A binder at this site on AMSH-like ubiquitin thioesterase 2 from Arabidopsis thaliana had to cover exposed nonpolar side chains on helices while accommodating the acidic and polar groups beside them, which are costly to strip of water. The binding effects and structures described here were computational predictions, with no experimental measurement behind them.

Target sequence: MVTLSSPSPSLSCVENVTCKSSHVSRVLISGTDNINHGESSEAKILRDVHISERLLEDFTELARENTEKDLETCGTLAAFLERGIFYVTTLIIPKQESTSNSCQAMNEVEVFSIQNERELYPVGWIHTHPSQGCFMSSVDLHTHYSYQVMVPEAFAIVVAPTDSSKSYGIFKLTDPGGMEVLRGCSETGFHPHKEPEDGNPVYEHCSNVYKNSNLRFEIFDLR

Starting nanobody (VHH) sequence: DVQLVESGGGLVQAGGSLRLSCAASGFTFSFSPMYWGRQAPGKGREWVSGIWVNGNITAYASSVKGRFTISRDNAKNTLYLQMNNLKPEDTALYYCAKFNLGSFSPIYWGQGTQVTVSS

The two are predicted to dock like this:
């Protein structure tokens, strides 16, 4: 396997506390980015997450063969935490079985071993919708719940190359609404979810994810 | 096949302590994230606590944080929940659970062990 990107194990900047660097920008999906972090006294304060500028492009290229066959591709994202910022430095593409609307890892032990040996946080996952739109399915939401209960900053990236309005999205379950819905749901497979009691959606775009042009990452393609 | 067997439940007075155990088999325990959940009478299942494969990352529901401690012994394939300062609202059937990666994977739950906290 050839690594497509060179990770940096120690980043030289921590920009979130003092000011935005010219090399760091917030990922803007829908305009929700106008909400100031920490303005709500009752909302959880999420630490910022930095991803490489090249993450989406490199994953899309790694997934190209499957996408052309109308098959999903999935990977896991891992980060180290430094001075209150998560830096996503690792993409792991597990051996996997895919359909046009599902993807299941076949070598979880290998994935967890890489993350554990490098003392990384399991901050999320990424997958393609080769012919579907940019959304989170009911199965995706259950998968994401397991990440988000462990790491509140956990996020899911959906890459939807045929969606003319939005080619990718970065999502989380709403908290407390979506998290409560998923906590109380024991159904499996594709199924509808209740709307949260507060009227908010079950999931939303992340507001704490930033592209960092100085951030490099390592790819473990285990296929 | 995955098997999860909980034990250590019982009747305890408010303010007391219990330690739950979950014996695991049928999978590679040391490389699986594990969870505790509970279900009170007449209520839905509630996530309680989770622990990463090597024990370095733990998480707790706000209702139990500071009182409960999750731990694991990978050599014994056993998950633990130390419960201190128990309250009547902690009364529930407690389950351990195994998580699988992937967008279409089931979560496995054990049979449960009953914890009853009297006031």

In the starting model, the binder's CDR1 and CDR2 loops lay against the target helices carrying F112 and M150, and CDR3 paired its backbone with target C103. Each round was made from and compared with the baseline, the best design up to that point.

Round 1 combined F31W with G50I, and predicted binding was far weaker. In the baseline, F31 in CDR1 rested on target V109 and S113, while G50 in CDR2 grazed target M150. Both edits added bulk and may have crowded the interface, but the variant had no reliable pose from which to judge. Neither edit was kept.

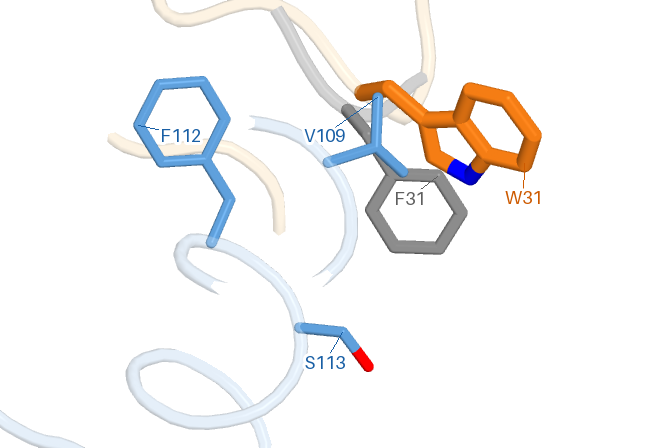
F31W is shown near target V109, F112 and S113, with the old side chain gray, the new one orange and target residues blue. Dashes in these pictures mark polar contacts in a single prediction; only those that persist from model to model count as bonds in the text.

Round 2 made N100T and L101V in CDR3, leaving predicted binding essentially unchanged. Binder L101 had reached target T76, A105, E108, V111 and F112. The shorter valine gave up T76 and V111 but kept the backbone hydrogen bond to target E108. Closer packing of binder T100 on E108 and new CDR3 backbone hydrogen bonds may have compensated. The baseline stood.

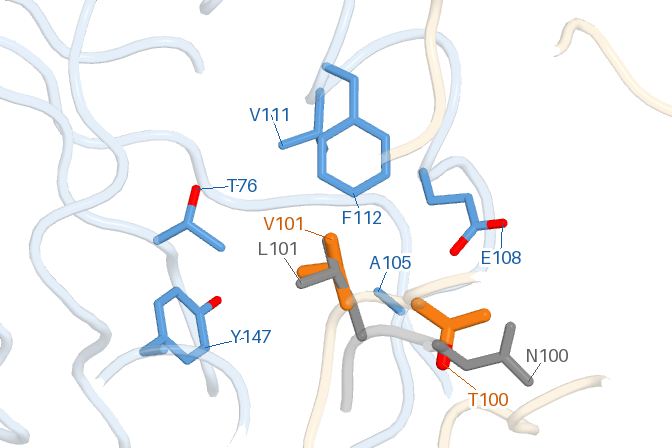
L101V and N100T are shown with target T76, A105, E108, V111, F112 and Y147.

With Y35L and G102Y in round 3, computed binding went down sharply. Y35 in CDR1 had touched target S146 and M150 and hydrogen-bonded to the S146 backbone, while the backbone of G102 in CDR3 bonded to target T143. Leucine lacks the hydroxyl, and tyrosine needs much more room than glycine. Either could have mattered, but no dependable pose emerged, and both were dropped.

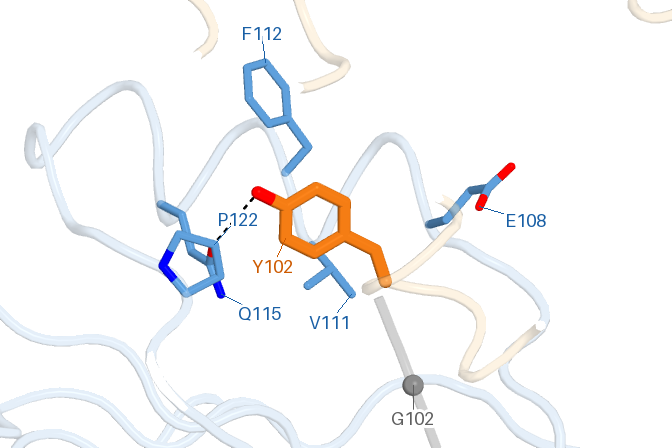
G102Y is shown near target E108, V111, F112, Q115 and P122, with the old binder laid onto the new pose.

Round 4 introduced G50F and A59Q in CDR2, and predicted affinity was lower. Binder F50 packed against target M150, but Q59 only skimmed that methionine, where alanine had sat snugly. Binder Y35 lost its hydrogen bond and its packing on target S146 and M150, suggesting that the added bulk displaced a useful neighbour. The pair was set aside.

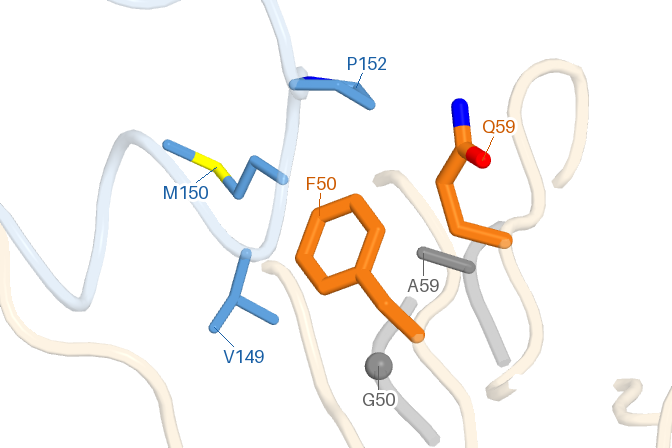
A59Q and G50F are shown beside target V149, M150 and P152.

Predicted binding was reduced by I57F and L101I in round 5. In CDR2, F57 kept the isoleucine's contact with target Y121 but not M150, while binder I101 no longer reached target T76 or A105. The pose shifted, and binder Y35 again lost its hydrogen bond. Both positions stayed hydrophobic, so shape was the likelier problem. The baseline remained.

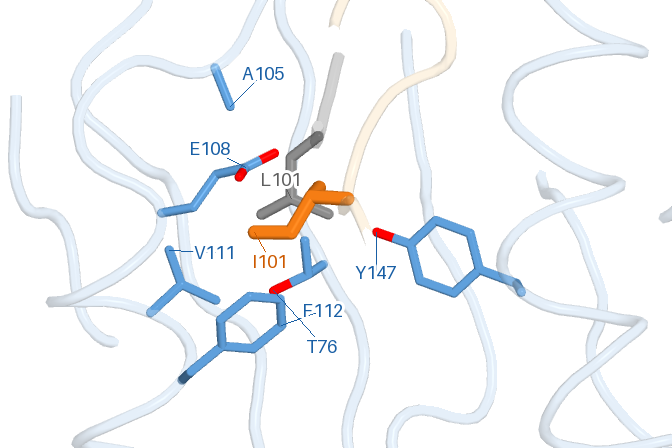
L101I is shown among target T76, A105, E108, V111, F112 and Y147.

Round 6 paired I57S with G102Q and gave weaker predicted binding. Serine offered little to replace the packing of binder I57 on target Y121 and M150, and glutamine may have been too large where binder G102 approached target T143. The pose was too uncertain to confirm either idea, and neither edit went forward.

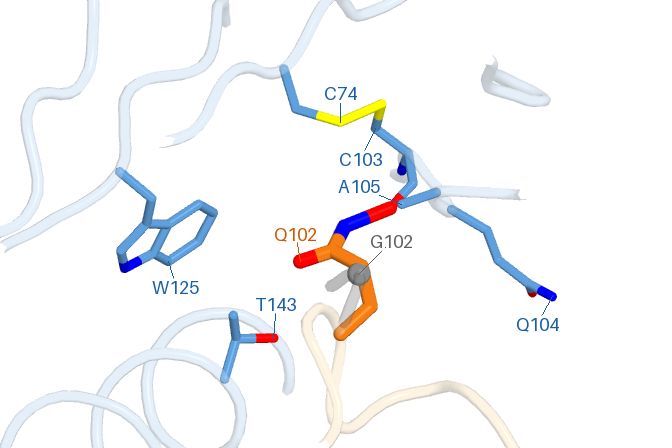
G102Q is shown with target C74, C103, Q104, A105, W125 and T143.

Round 7 paired I57L with F104G, and predicted affinity was higher. Binder L57 held on to target M150 and touched P122 in place of Y121. In CDR3, F104 had lain against target V139, G189 and F190, whereas glycine only brushed V139 and T143. Binder G102 also lost its hydrogen bond to target T143, so the contacts did not explain the gain. A better leucine fit or a less strained loop was possible. Both edits entered the baseline.

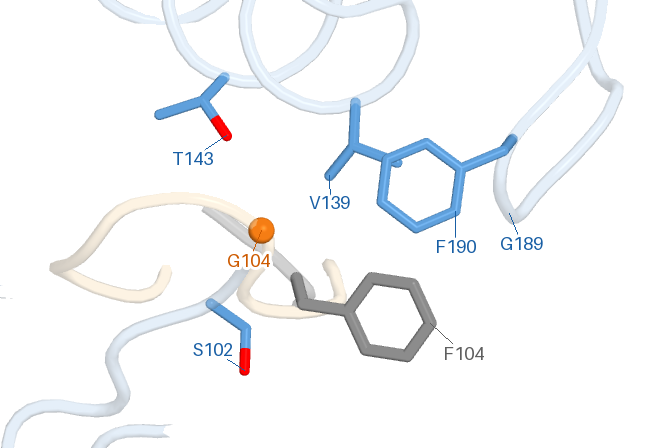
F104G is shown near target S102, V139, T143, G189 and F190.

After L57I and S103E in round 8, computed binding stayed about level. Binder I57 traded target P122 and M150 for Y121. S103 in CDR3 had hydrogen-bonded to target E72 and D140, and glutamate placed a negative charge beside those acids, though its backbone still paired with target C103. A new salt bridge from binder framework E46 to target R183 may have offset the repulsion. The edits were not retained.

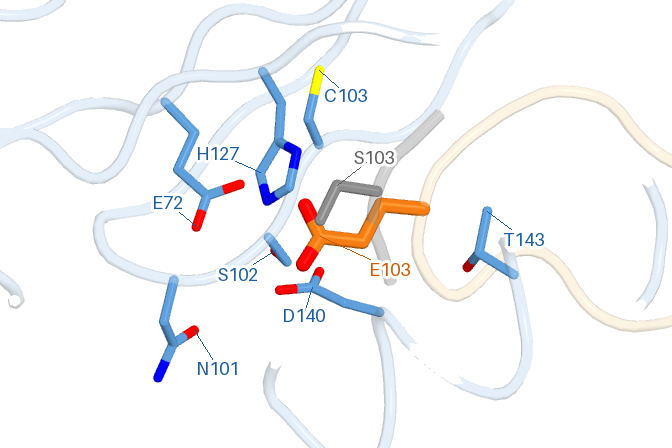
S103E is shown with target E72, C103, H127, D140 and T143.

Round 9 brought W52Q and S103V, and predicted affinity was much lower. W52 in CDR2 had spanned target F112, P122 and M150, and glutamine let go of F112. Binder V103 preserved the backbone pairing but had no hydroxyl for target E72 and D140, and binder Y35 lost its hydrogen bond. Since round 8 had tolerated replacing the serine, losing the tryptophan was a plausible cause, although it was not isolated. The baseline held.

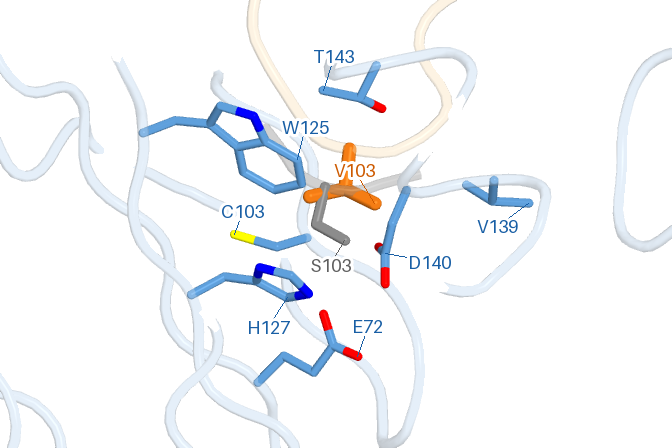
S103V is shown among target E72, C103, W125, H127 and D140.

In round 10, N100T and S105G in CDR3 made predicted binding stronger. Binder T100, like the asparagine before it, made only glancing contact with target Q104 and E108, and binder G105 gave up the serine's hydrogen bond to target Q104. These contacts offered no explanation, though glycine may have let the loop adopt a more comfortable backbone shape. Both edits were carried forward.

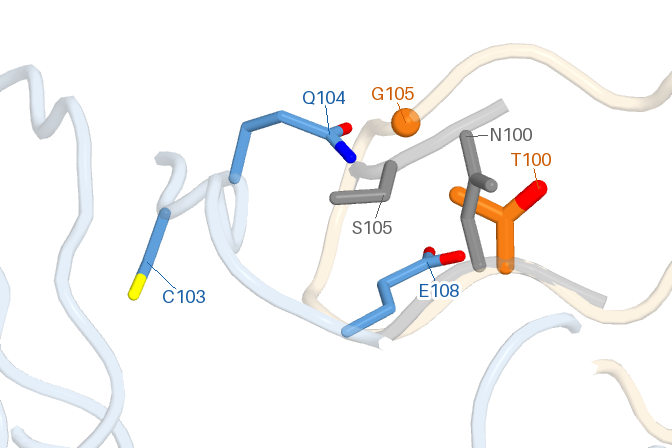
S105G and N100T are shown beside target C103, Q104 and E108.

Round 11 tested T100R and I107H in CDR3, with no appreciable change in predicted affinity. Despite its positive charge, binder R100 stayed at the fringe of target Q104 and E108. Binder H107 hydrogen-bonded to target S146, where isoleucine had made no lasting contact, but binder Y35 stopped packing on that serine. Gains and losses may have cancelled, and the baseline was kept.

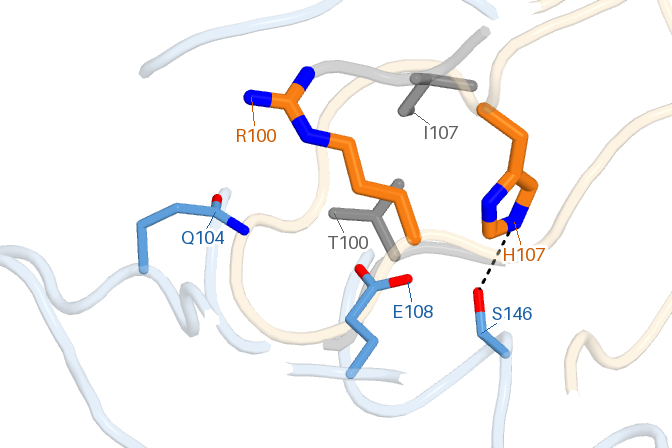
T100R and I107H are shown with target Q104, E108 and S146.

F31L and P33M, both in CDR1, sent computed binding down in round 12. Binder F31 and P33 had each touched target F112 in the baseline, and neither replacement did. Binder L31 stayed on target V109 and S113, while M33 reached target S146 and M150, from which binder Y35 was released. The methionine appeared to compete for the tyrosine's place. Both edits were discarded.

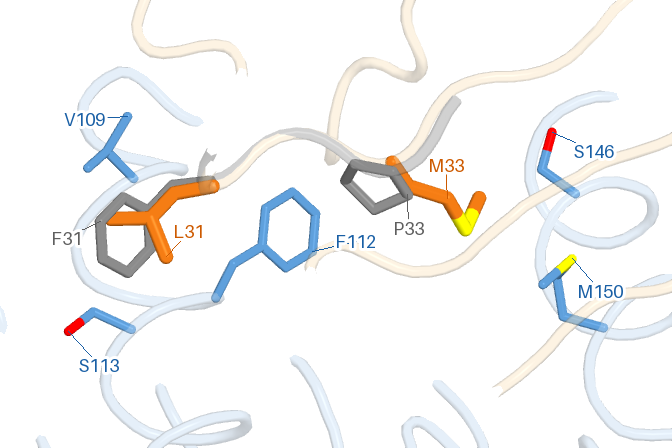
F31L and P33M are shown near target V109, F112, S113, S146 and M150.

Round 13 applied T28A and G105S, and predicted binding was reduced. In CDR1, alanine kept little of the threonine's packing on target V109. Binder S105 sat closer to target Q104 than glycine had, and binder W52 lost contact with target M150. Together with round 10, this suggested a preference for glycine at binder position 105, though T28A could also have been responsible. The baseline did not change.

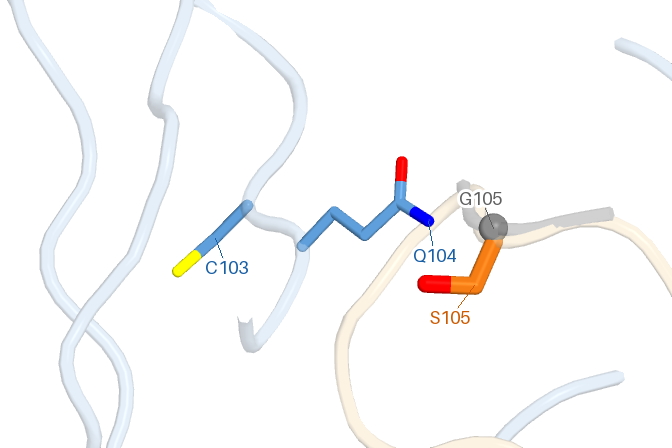
G105S is shown beside target C103 and Q104.

Round 14 combined F31L with V53L, and predicted binding was slightly improved. This time binder L31 kept target F112 and S113 and exchanged V109 for N116. L53 in CDR2 covered target F112 and N116, as valine had. Hydrogen bonds appeared from binder W52 to target Q115 and from the binder G104 backbone to target T143, perhaps reflecting a small resettling of the interface. The contrast with round 12 suggested that F31L was tolerable and P33M the likelier liability. F31L and V53L joined the baseline.

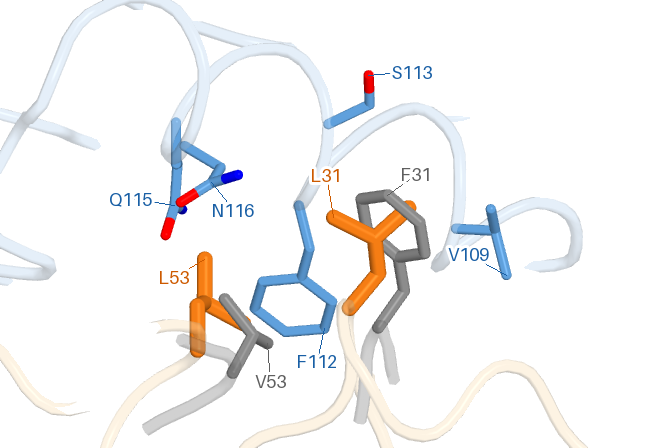
F31L and V53L are shown with target V109, F112, S113, Q115 and N116.

The best design overall carried F31L, V53L, I57L, N100T, F104G and S105G. Its predicted binding was far stronger than that of the starting nanobody, and its interface was modelled with confidence.

Final sequence: DVQLVESGGGLVQAGGSLRLSCAASGFTFSLSPMYWGRQAPGKGREWVSGIWLNGNLTAYASSVKGRFTISRDNAKNTLYLQMNNLKPEDTALYYCAKFTLGSGGPIYWGQGTQVTVSS

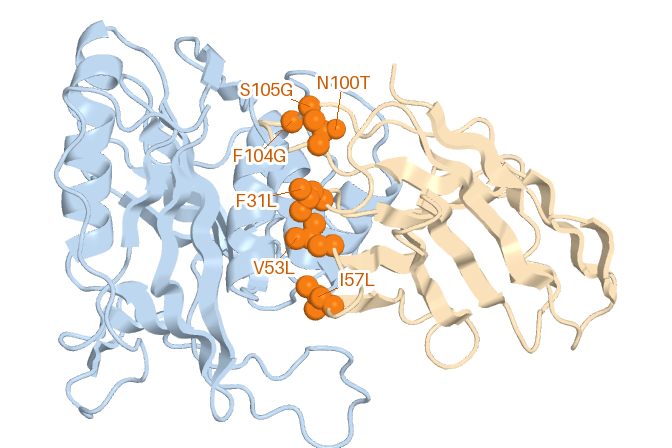
The whole final complex is shown with the target pale blue, the binder pale orange and the side chains that differ from the start as orange spheres.

The predictions favored hydrophobic cover over target F112 and M150. Binder L31, P33, L53, F99 and L101 surrounded the phenylalanine, binder Y35, L57 and A59 met the methionine, and binder W52 bridged the two. Tyrosine suited binder position 35, whose hydrogen bond to the target S146 backbone was repeatedly missing when predicted binding fell. The binder's framework W47 covered target Y145 and V149, and binder E46 and K98 supplied opposite charges for target R183 and E108, respectively.

In CDR3, the predictions favored leucine at 101 followed by small residues: glycine at 102, 104 and 105, and serine at 103. This stretch hydrogen-bonded through its backbone to target C103, Q104, E108 and T143, while binder position 100 seemed permissive. Because edits came in pairs, these individual preferences remained inferences. The binder changes that the predictions argued against were added bulk at 33, 50 or 102, loss of the aromatic side chains at 35 or 52, and a small polar or large aromatic residue at 57.